# Reading an antibody interface with an Avibacterium integrase domain

The target, an integrase arm-type DNA-binding domain-containing protein from Avibacterium (possibly just one domain of it): MARKTQQLTDTQIKKAKAGEKVISLSDGGGLYLQIELSGTKTWLFKYAKPYTKKRTNKTIGNYPTITLAQARTNHSLITQIKVQLERA

The starting antibody Fv: VH: QVQLVQSGGGLVQPGGSLRVSCAASGFTSTINYMDWVRQAPGKGFEWVGRSDDNLPDETTEYAASVRGRFTISRHTSEDLLYLELNTVKTEDTAVYFCARGDDKPSSDSDHSEVFEIWGQGTMVTVSS VL: DIQMTQSPSSVSASVGDRVIITCRASQGIDNDLAWYQQKPGRAPRLLIYDASTLQSGVPSRFSGRGSGTEFTLTINSLQPEDFATYYCQQDYKLPLTFGGGTKVEIK

In silico complex, binder last:
């Protein structure tokens, strides 16, 4: 499936602020950054449930602890981060 | 100001084709999905289909009544969504709305699939 | 497909009245229900989502209740601007489906 949404840049992420409402910035492929009123930036993975087709999401982690590059490699990288932190 | 502005539509004969358009403006969240919903004169609503480019697999779903005859497509450079009505029938006569929800934050799970923002509607009349 | 049945199909009421509109789903839909208001020649306006959550900018005289298969929209103290047609919509699964509407008319 061709992606229609332009991917995010680090500059866009750093500049992004919620106003009066939470906003969502898509990176395509189900990945998006949610910016809360508090300023917290959270990576989420959006997908459609297999039967109902209702859209749902899973939390990946917070920016900048999880970088844009890391969020794009979400599952494998999150596992690597957990392994590294457990050794420390 | 957030809005959806529609264009196209009009009169078409059964078996014919036409296109309706929906342009999005003023959104602060990335525009990544939109639905088409229609309302026959004096009737209630029927969901027609959806396009959501921010899903990992596939993005386009259709109501059974239009599947194979209608096509939803997107022009990425202009935040434009199209509904192409082909092989139209008299029962396709309706006002066609584009609509979307604001991706409301959920603490952990399901998105509400409701329509906060609507276009003004475009009349399509299928008449012999 | 999930069938949504609204009742009544119309109601005549006076300013200040309490109006209750019912929506029934043909199967359980948890709290995945929205209510819309539509005036002639206009696009609908979202009033309530997730069965009971009031949309921003909607007056508090509107409220929603229910879960599973039975849902109600209540308008407390009807105002002149509330004369319209009201629709429920389930968002539990595709295809999204709507109730047949309830027209609220001036008595």
């Amino acid at each position: 499936m061709a992606r229609k949404t332009q991917q995010l840049t680090d500059t866009q992420i750093k500049k992004a602020k919620a106003g009066e409402k939470v906003i969502s910035l898509s990176d395509g492929g189900g990945l998006y950054l949610q910016i809360e009123l508090s300023g917290t930036k959270t990576w989420l993975f959006k997908y459609a449930k297999p039967y109902t087709k209702k859209r749902t999401n899973k939390t990946i982690g917070n920016y900048p602890t999880i970088t844009l590059a890391q969020a794009r490699t979400n599952h494998s990288l999150i596992t690597q981060i957990k392994v590294q932190l457990e050794r420390a | 100001q957030v809005q959806l502005v529609q264009s196209g539509g009009g009169l078409v004969q059964p078996g014919g084709s036409l296109r309706v358009s929906c342009a999005a403006s003023g959104f602060t969240s990335t525009i990544n999905y939109m639905d088409w919903v229609r309302q026959a004169p004096g009737k209630g609503f029927e969901w027609v289909g959806r396009s959501d480019d921010n899903l990992p697999d596939e993005t386009t779903e259709y109501a059974a009544s239009v599947r194979g005859r209608f096509t939803i497509s997107r022009h990425t450079s202009e935040d434009l969504l199209y509904l192409e009505l082909n092989t139209v029938k008299t029962e396709d006569t309706a006002v066609y709305f584009c609509a979307r929800g604001d991706d409301k934050p959920s603490s952990d799970s399901d998105h509400s699939e409701v329509f906060e923002i609507w276009g003004q509607g475009t009349m399509v009349t299928v008449s012999s | 497909d999930i069938q949504m049945t609204q009742s009544p199909s119309s109601v005549s009421a006076s300013v200040g009245d309490r109006v209750i509109i019912t929506c029934r789903a043909s199967q359980g839909i948890d709290n995945d229900l929205a209510w819309y208001q539509q005036k002639p020649g206009r696009a609908p306006r979202l009033l309530i989502y997730d069965a009971s959550t009031l949309q921003s900018g909607v007056p508090s005289r509107f409220s929603g209740r229910g879960s599973g298969t039975e849902f109600t929209l209540t308008i407390n103290s009807l105002q002149p601007e509330d004369f319209a047609t009201y629709y429920c919509q389930q968002d539990y699964k595709l295809p999204l489906t709507f109730g047949g509407g309830t027209k609220v008319e001036i008595k």

The site lies mostly on target strands around I23–S26, L44–K49 and K53–T59, plus neighboring loops, and is rich in positive side chains. Antibody residues are marked heavy or light, and unmarked residues belong to the target. Numbering is sequential along each chain.

All structures and binding effects here are computed from modelled interfaces, not measured. Each mutant is compared with the baseline, the best design so far, which is initially the starting Fv.

## Heavy N54W and D57I

In CDR-H2, heavy N54 hydrogen-bonds to S26, while heavy D57 has no steady partner. Replacing both is expected to hurt badly. The mutant finds no reliable pose; tryptophan may be too bulky here, though the isoleucine could also contribute.

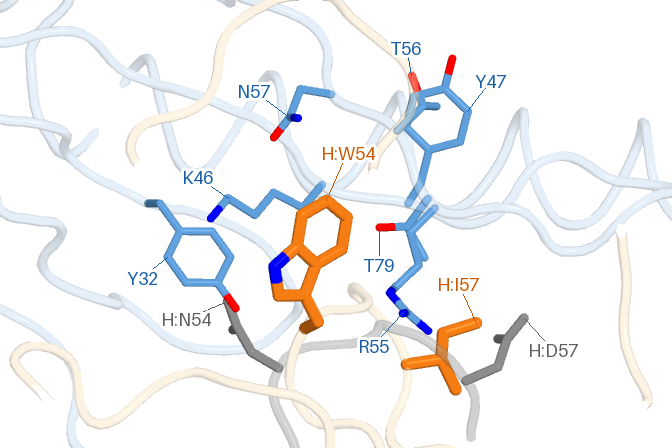
Heavy N54W and D57I with target Y32, K46 and R55, showing old side chains in gray, new ones in orange and target residues in blue. These views use one predicted model apiece and draw its polar contacts as dashes; the description keeps to bonds found in a majority of the models.

## Heavy N32Q and light D91Y

Heavy N32 in CDR-H1 only grazes K46, whereas light D91 in CDR-L3 holds K54 with a salt bridge and a backbone hydrogen bond. This pair is expected to hurt. The glutamine packs against Y32 and hydrogen-bonds to K46, but the tyrosine hardly reaches K54. Losing that charge pair, along with heavy-chain bridges to K46 and R55, probably outweighs the gain.

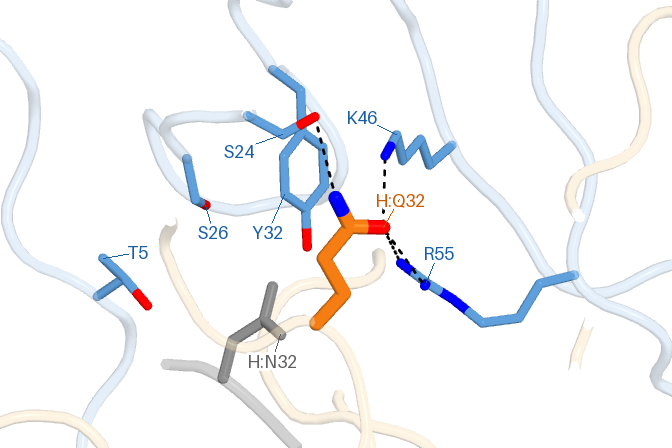
Heavy N32Q with target Y32, K46 and R55.

## Heavy R50Y and P56V

Both sit in CDR-H2: heavy R50 is close to the like-charged R55, and heavy P56 rests against G29, F45 and Y47. The predicted change is negligible, and the baseline stays. Tyrosine packs on R55, but the pose shifts, valine meets K4, and CDR-H1 contacts with S24 disappear. Relief of repulsion may offset those losses.

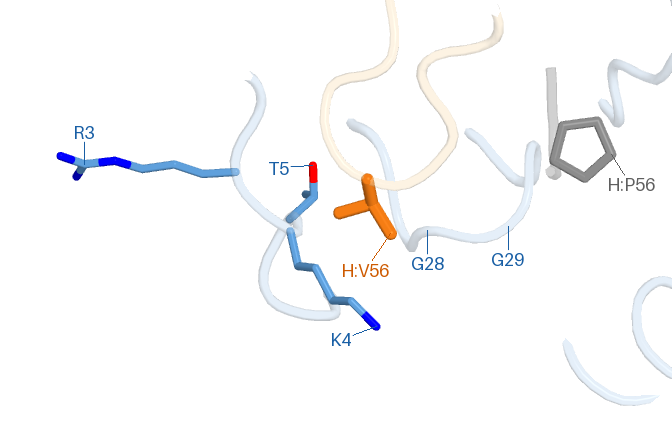
Heavy P56V with target R3, K4 and G29, the old binder overlaid on the new pose.

## Heavy D53Q and P56Q

Heavy D53, also in CDR-H2, brushes T5, and heavy P56 lies on G29, F45 and Y47. The glutamines are expected to hurt. Heavy Q53 gains a hydrogen bond to the R3 backbone, but heavy Q56 only skims the proline's patch, and heavy N54 lets go of S26. A flexible polar side chain seems a poor substitute for the compact ring.

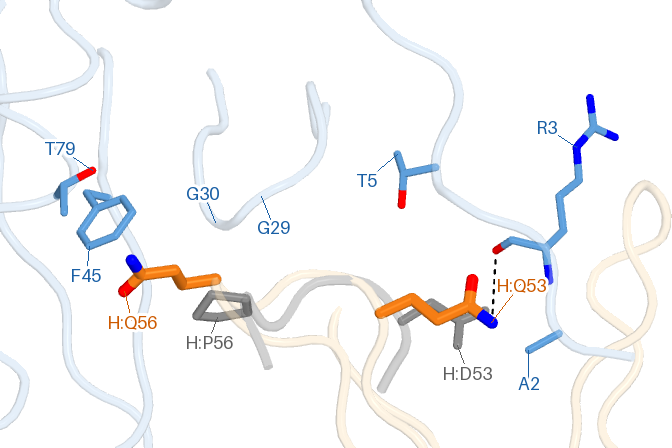
Heavy D53Q and P56Q with target R3, G29 and F45.

## Heavy S29V, heavy N54F and light D32N

Heavy S29 in CDR-H1 hydrogen-bonds to the S24 backbone, heavy N54 bonds to S26, and light D32 in CDR-L1 salt-bridges K54. Together, the replacements are expected to hurt severely. No dependable pose emerges. Each removes a polar group or charge that was in use, so the blame cannot be assigned.

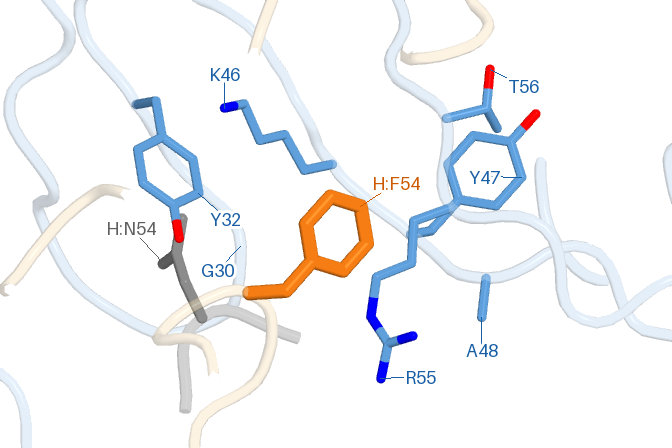
Heavy N54F with target Y32, K46 and Y47.

## Heavy D52I and P56I

Heavy D52 in CDR-H2 bridges both K46 and R55, near heavy P56 on its G29, F45 and Y47 patch. Expect this mutant to hurt a great deal. The model cannot place it confidently, plausibly because isoleucine neither pairs with cations nor constrains a loop as proline does.

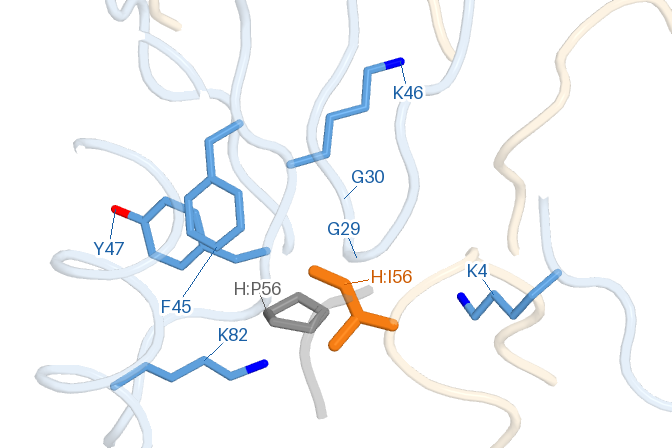
Heavy P56I with target G29, F45 and Y47.

## Heavy S29T, R50G and D102S

Heavy S29 contacts S24, heavy R50 neighbors R55, and heavy D102 in CDR-H3 has no lasting contact. The combination is expected to hurt. Threonine keeps a hydroxyl and glycine removes a repulsive charge, but the pose is uncertain, leaving no contacts to explain the result.

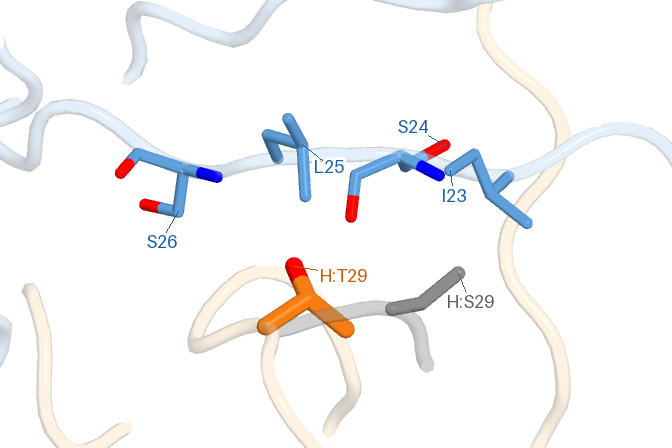
Heavy S29T, overlaid on the baseline pose, with target I23, S24 and L25.

## Heavy Y33R and light Y92F

Heavy Y33 in CDR-H1 packs against R55, and light Y92 in CDR-L3 lightly touches T52 and K54. These replacements are expected to hurt. Phenylalanine changes little, while arginine puts positive charge beside R55. Repulsion is the likely cost: new salt bridges form elsewhere, but heavy D52 loses its bridge to K46 and heavy E113 its bridge to R55.

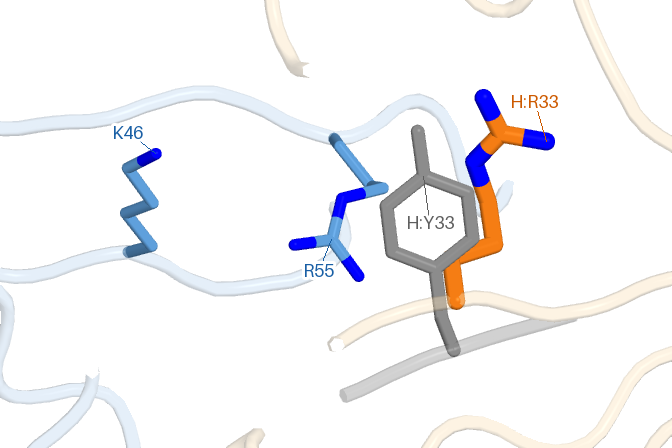
Heavy Y33R with target K46 and R55.

## Heavy S29K, heavy D52G and light K93N

The original residues contact S24 (heavy S29), K46 and R55 (heavy D52), and T52 (light K93, in CDR-L3). The mutant is expected to hurt heavily. It has no trustworthy pose, perhaps because it adds a lysine and removes an acid opposite an already positive surface.

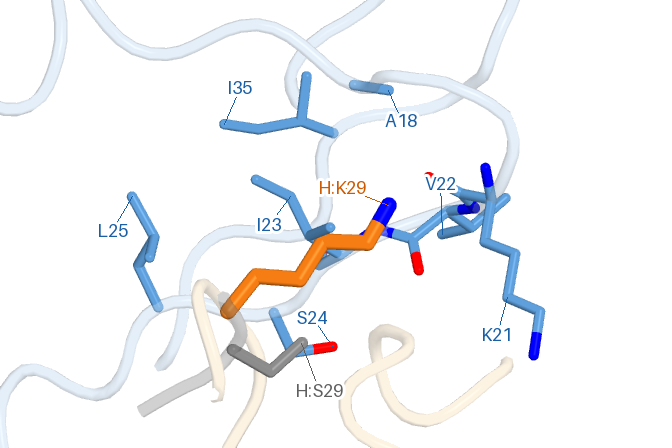
Heavy S29K, overlaid on the baseline pose, with target I23, S24 and L25.

## Heavy D53E, L55M and D108W

Heavy L55 in CDR-H2 packs on K46, Y47 and R55. Heavy D53 grazes T5, and heavy D108 in CDR-H3 grazes N57. Changing all three is expected to hurt. Methionine keeps the leucine's contacts and adds A48, the other two remain peripheral, and heavy T30 slips off L25. These small differences offer no clear explanation.

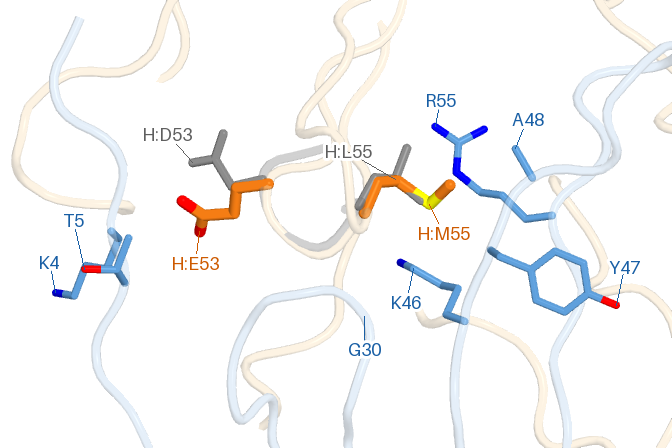
Heavy L55M and D53E with target K46, Y47, A48 and R55.

## Heavy H111E and light L94Y

Heavy H111 in CDR-H3 lies along K54–N57, pairing backbones with R55 and packing on K46. Light L94 in CDR-L3 pairs backbones with T52 and packs on K53. This mutant is expected to help, and it becomes the baseline.

Both backbone pairings survive. Glutamate brings negative charge beside K46 and R55, tyrosine extends its packing to K54 and R55, and heavy D102 gains a bridge to K21, although heavy E113 loses its bridge to R55. Better charge matching is a plausible reason, but neither replacement is tested alone.

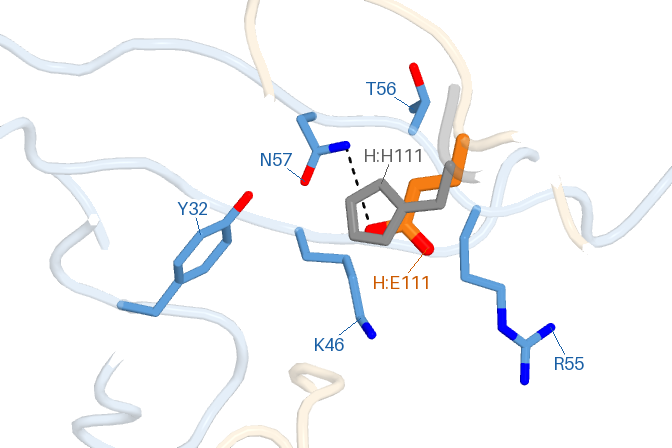
Heavy H111E with target K46, R55 and N57.

## Heavy K104R and light K93S

Heavy K104 in CDR-H3 skims V22 and Q34, while light K93 packs on T52. The pair is expected to help, so both carry forward. The new side chains keep the same partners, and heavy D57 gains a bridge to K82. Removing a lysine near K53 and K54 may ease repulsion, though the contacts do not establish this.

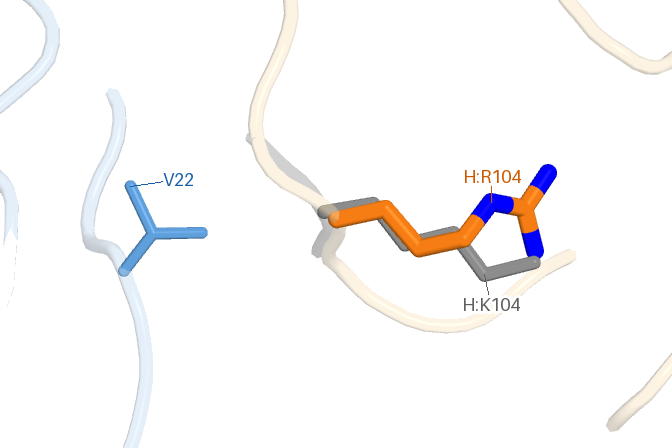
Heavy K104R with target V22.

## Heavy P56V and S107A

Heavy P56 still sits on G29, F45 and Y47, and heavy S107 in CDR-H3 brushes L44, N57 and T59. Here the replacements are expected to hurt substantially. Alanine remains peripheral, but valine moves to K46, the pose shifts, and the S24 contacts vanish. Both valine mutants shift pose, suggesting that proline helps position the antibody; the earlier one may have been compensated by heavy R50Y.

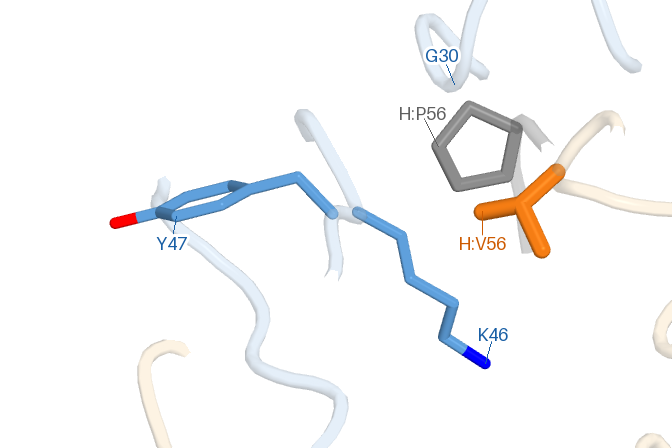
Heavy P56V with target G30, K46 and Y47, the old binder overlaid on the new pose.

## Heavy Y33D and D52W

Heavy Y33 packs on R55, and heavy D52 bridges K46 and R55. Swapping the aromatic and acidic roles is expected to hurt sharply. Heavy D33 takes over both bridges and heavy W52 packs on R55, so the contacts alone do not explain it. The acid's exact placement may matter, or tryptophan may crowd the loop.

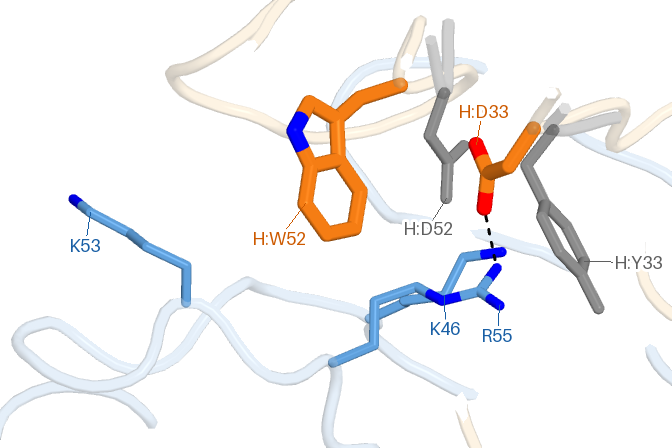
Heavy Y33D and D52W with target K46, K53 and R55.

## Heavy T28R, heavy N54G and light Y94L

Heavy T28 in CDR-H1 packs on I23. Heavy N54 now hydrogen-bonds to T5, S26 and G30, while light Y94 contacts T52, K53 and K54. This set is expected to help and becomes the baseline.

Arginine keeps I23 and reaches the K17 backbone, glycine pairs backbones with G29, and the restored leucine retains T52 and K53. Heavy D52 loses its bridges and heavy D57 releases K82, but heavy D53 picks up R55 and heavy I31 packs on K46. Glycine may let CDR-H2 settle closer, consistent with the poor showing of aromatics there, though the credit cannot be divided.

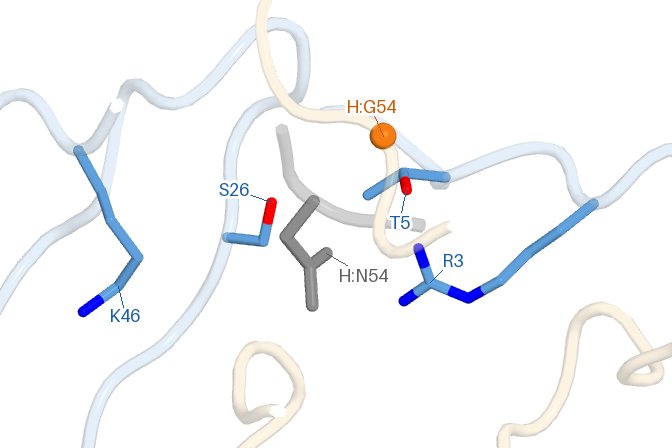
Heavy N54G with target R3, T5, S26 and K46.

## The resulting design

The best design overall: VH: QVQLVQSGGGLVQPGGSLRVSCAASGFRSTINYMDWVRQAPGKGFEWVGRSDDGLPDETTEYAASVRGRFTISRHTSEDLLYLELNTVKTEDTAVYFCARGDDRPSSDSDESEVFEIWGQGTMVTVSS VL: DIQMTQSPSSVSASVGDRVIITCRASQGIDNDLAWYQQKPGRAPRLLIYDASTLQSGVPSRFSGRGSGTEFTLTINSLQPEDFATYYCQQDYSLPLTFGGGTKVEIK

It carries heavy T28R, N54G, K104R and H111E plus light K93S. It has a confidently modelled interface and is predicted to bind far better than the start.

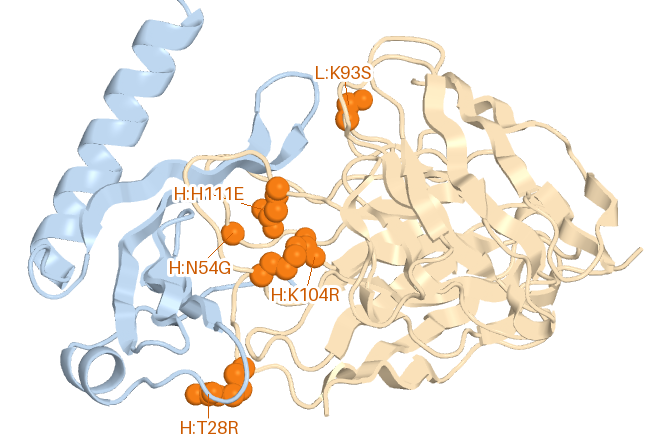
The final complex, with the target in pale blue, the antibody in pale orange and side chains that differ from the start as orange spheres.

## What this target wants

The predictions favor acids facing the target's cations: heavy E111 at K46, heavy D53 and E58 at R55, heavy D110 at K49, heavy D102 at K21, and light D32 and D91 at K54. Backbone hydrogen bonds also carry the interface, joining CDR-H1 to S24, CDR-H3 to R55–N57 and light L94 to T52.

In the heavy chain, the favored pattern is a small serine at 29, glycine at 54, and leucine and proline at 55 and 56 for packing around F45–Y47. Arginine is accommodated at 28, where it reaches the target backbone.

The predictions argue against aromatics at heavy 54, extra positive charge beside R55, and removing the acids around K54. They also discourage replacing heavy P56 or D52, even though the latter's bridges are absent from the final model. Every mutant combines replacements, so these preferences remain inferences.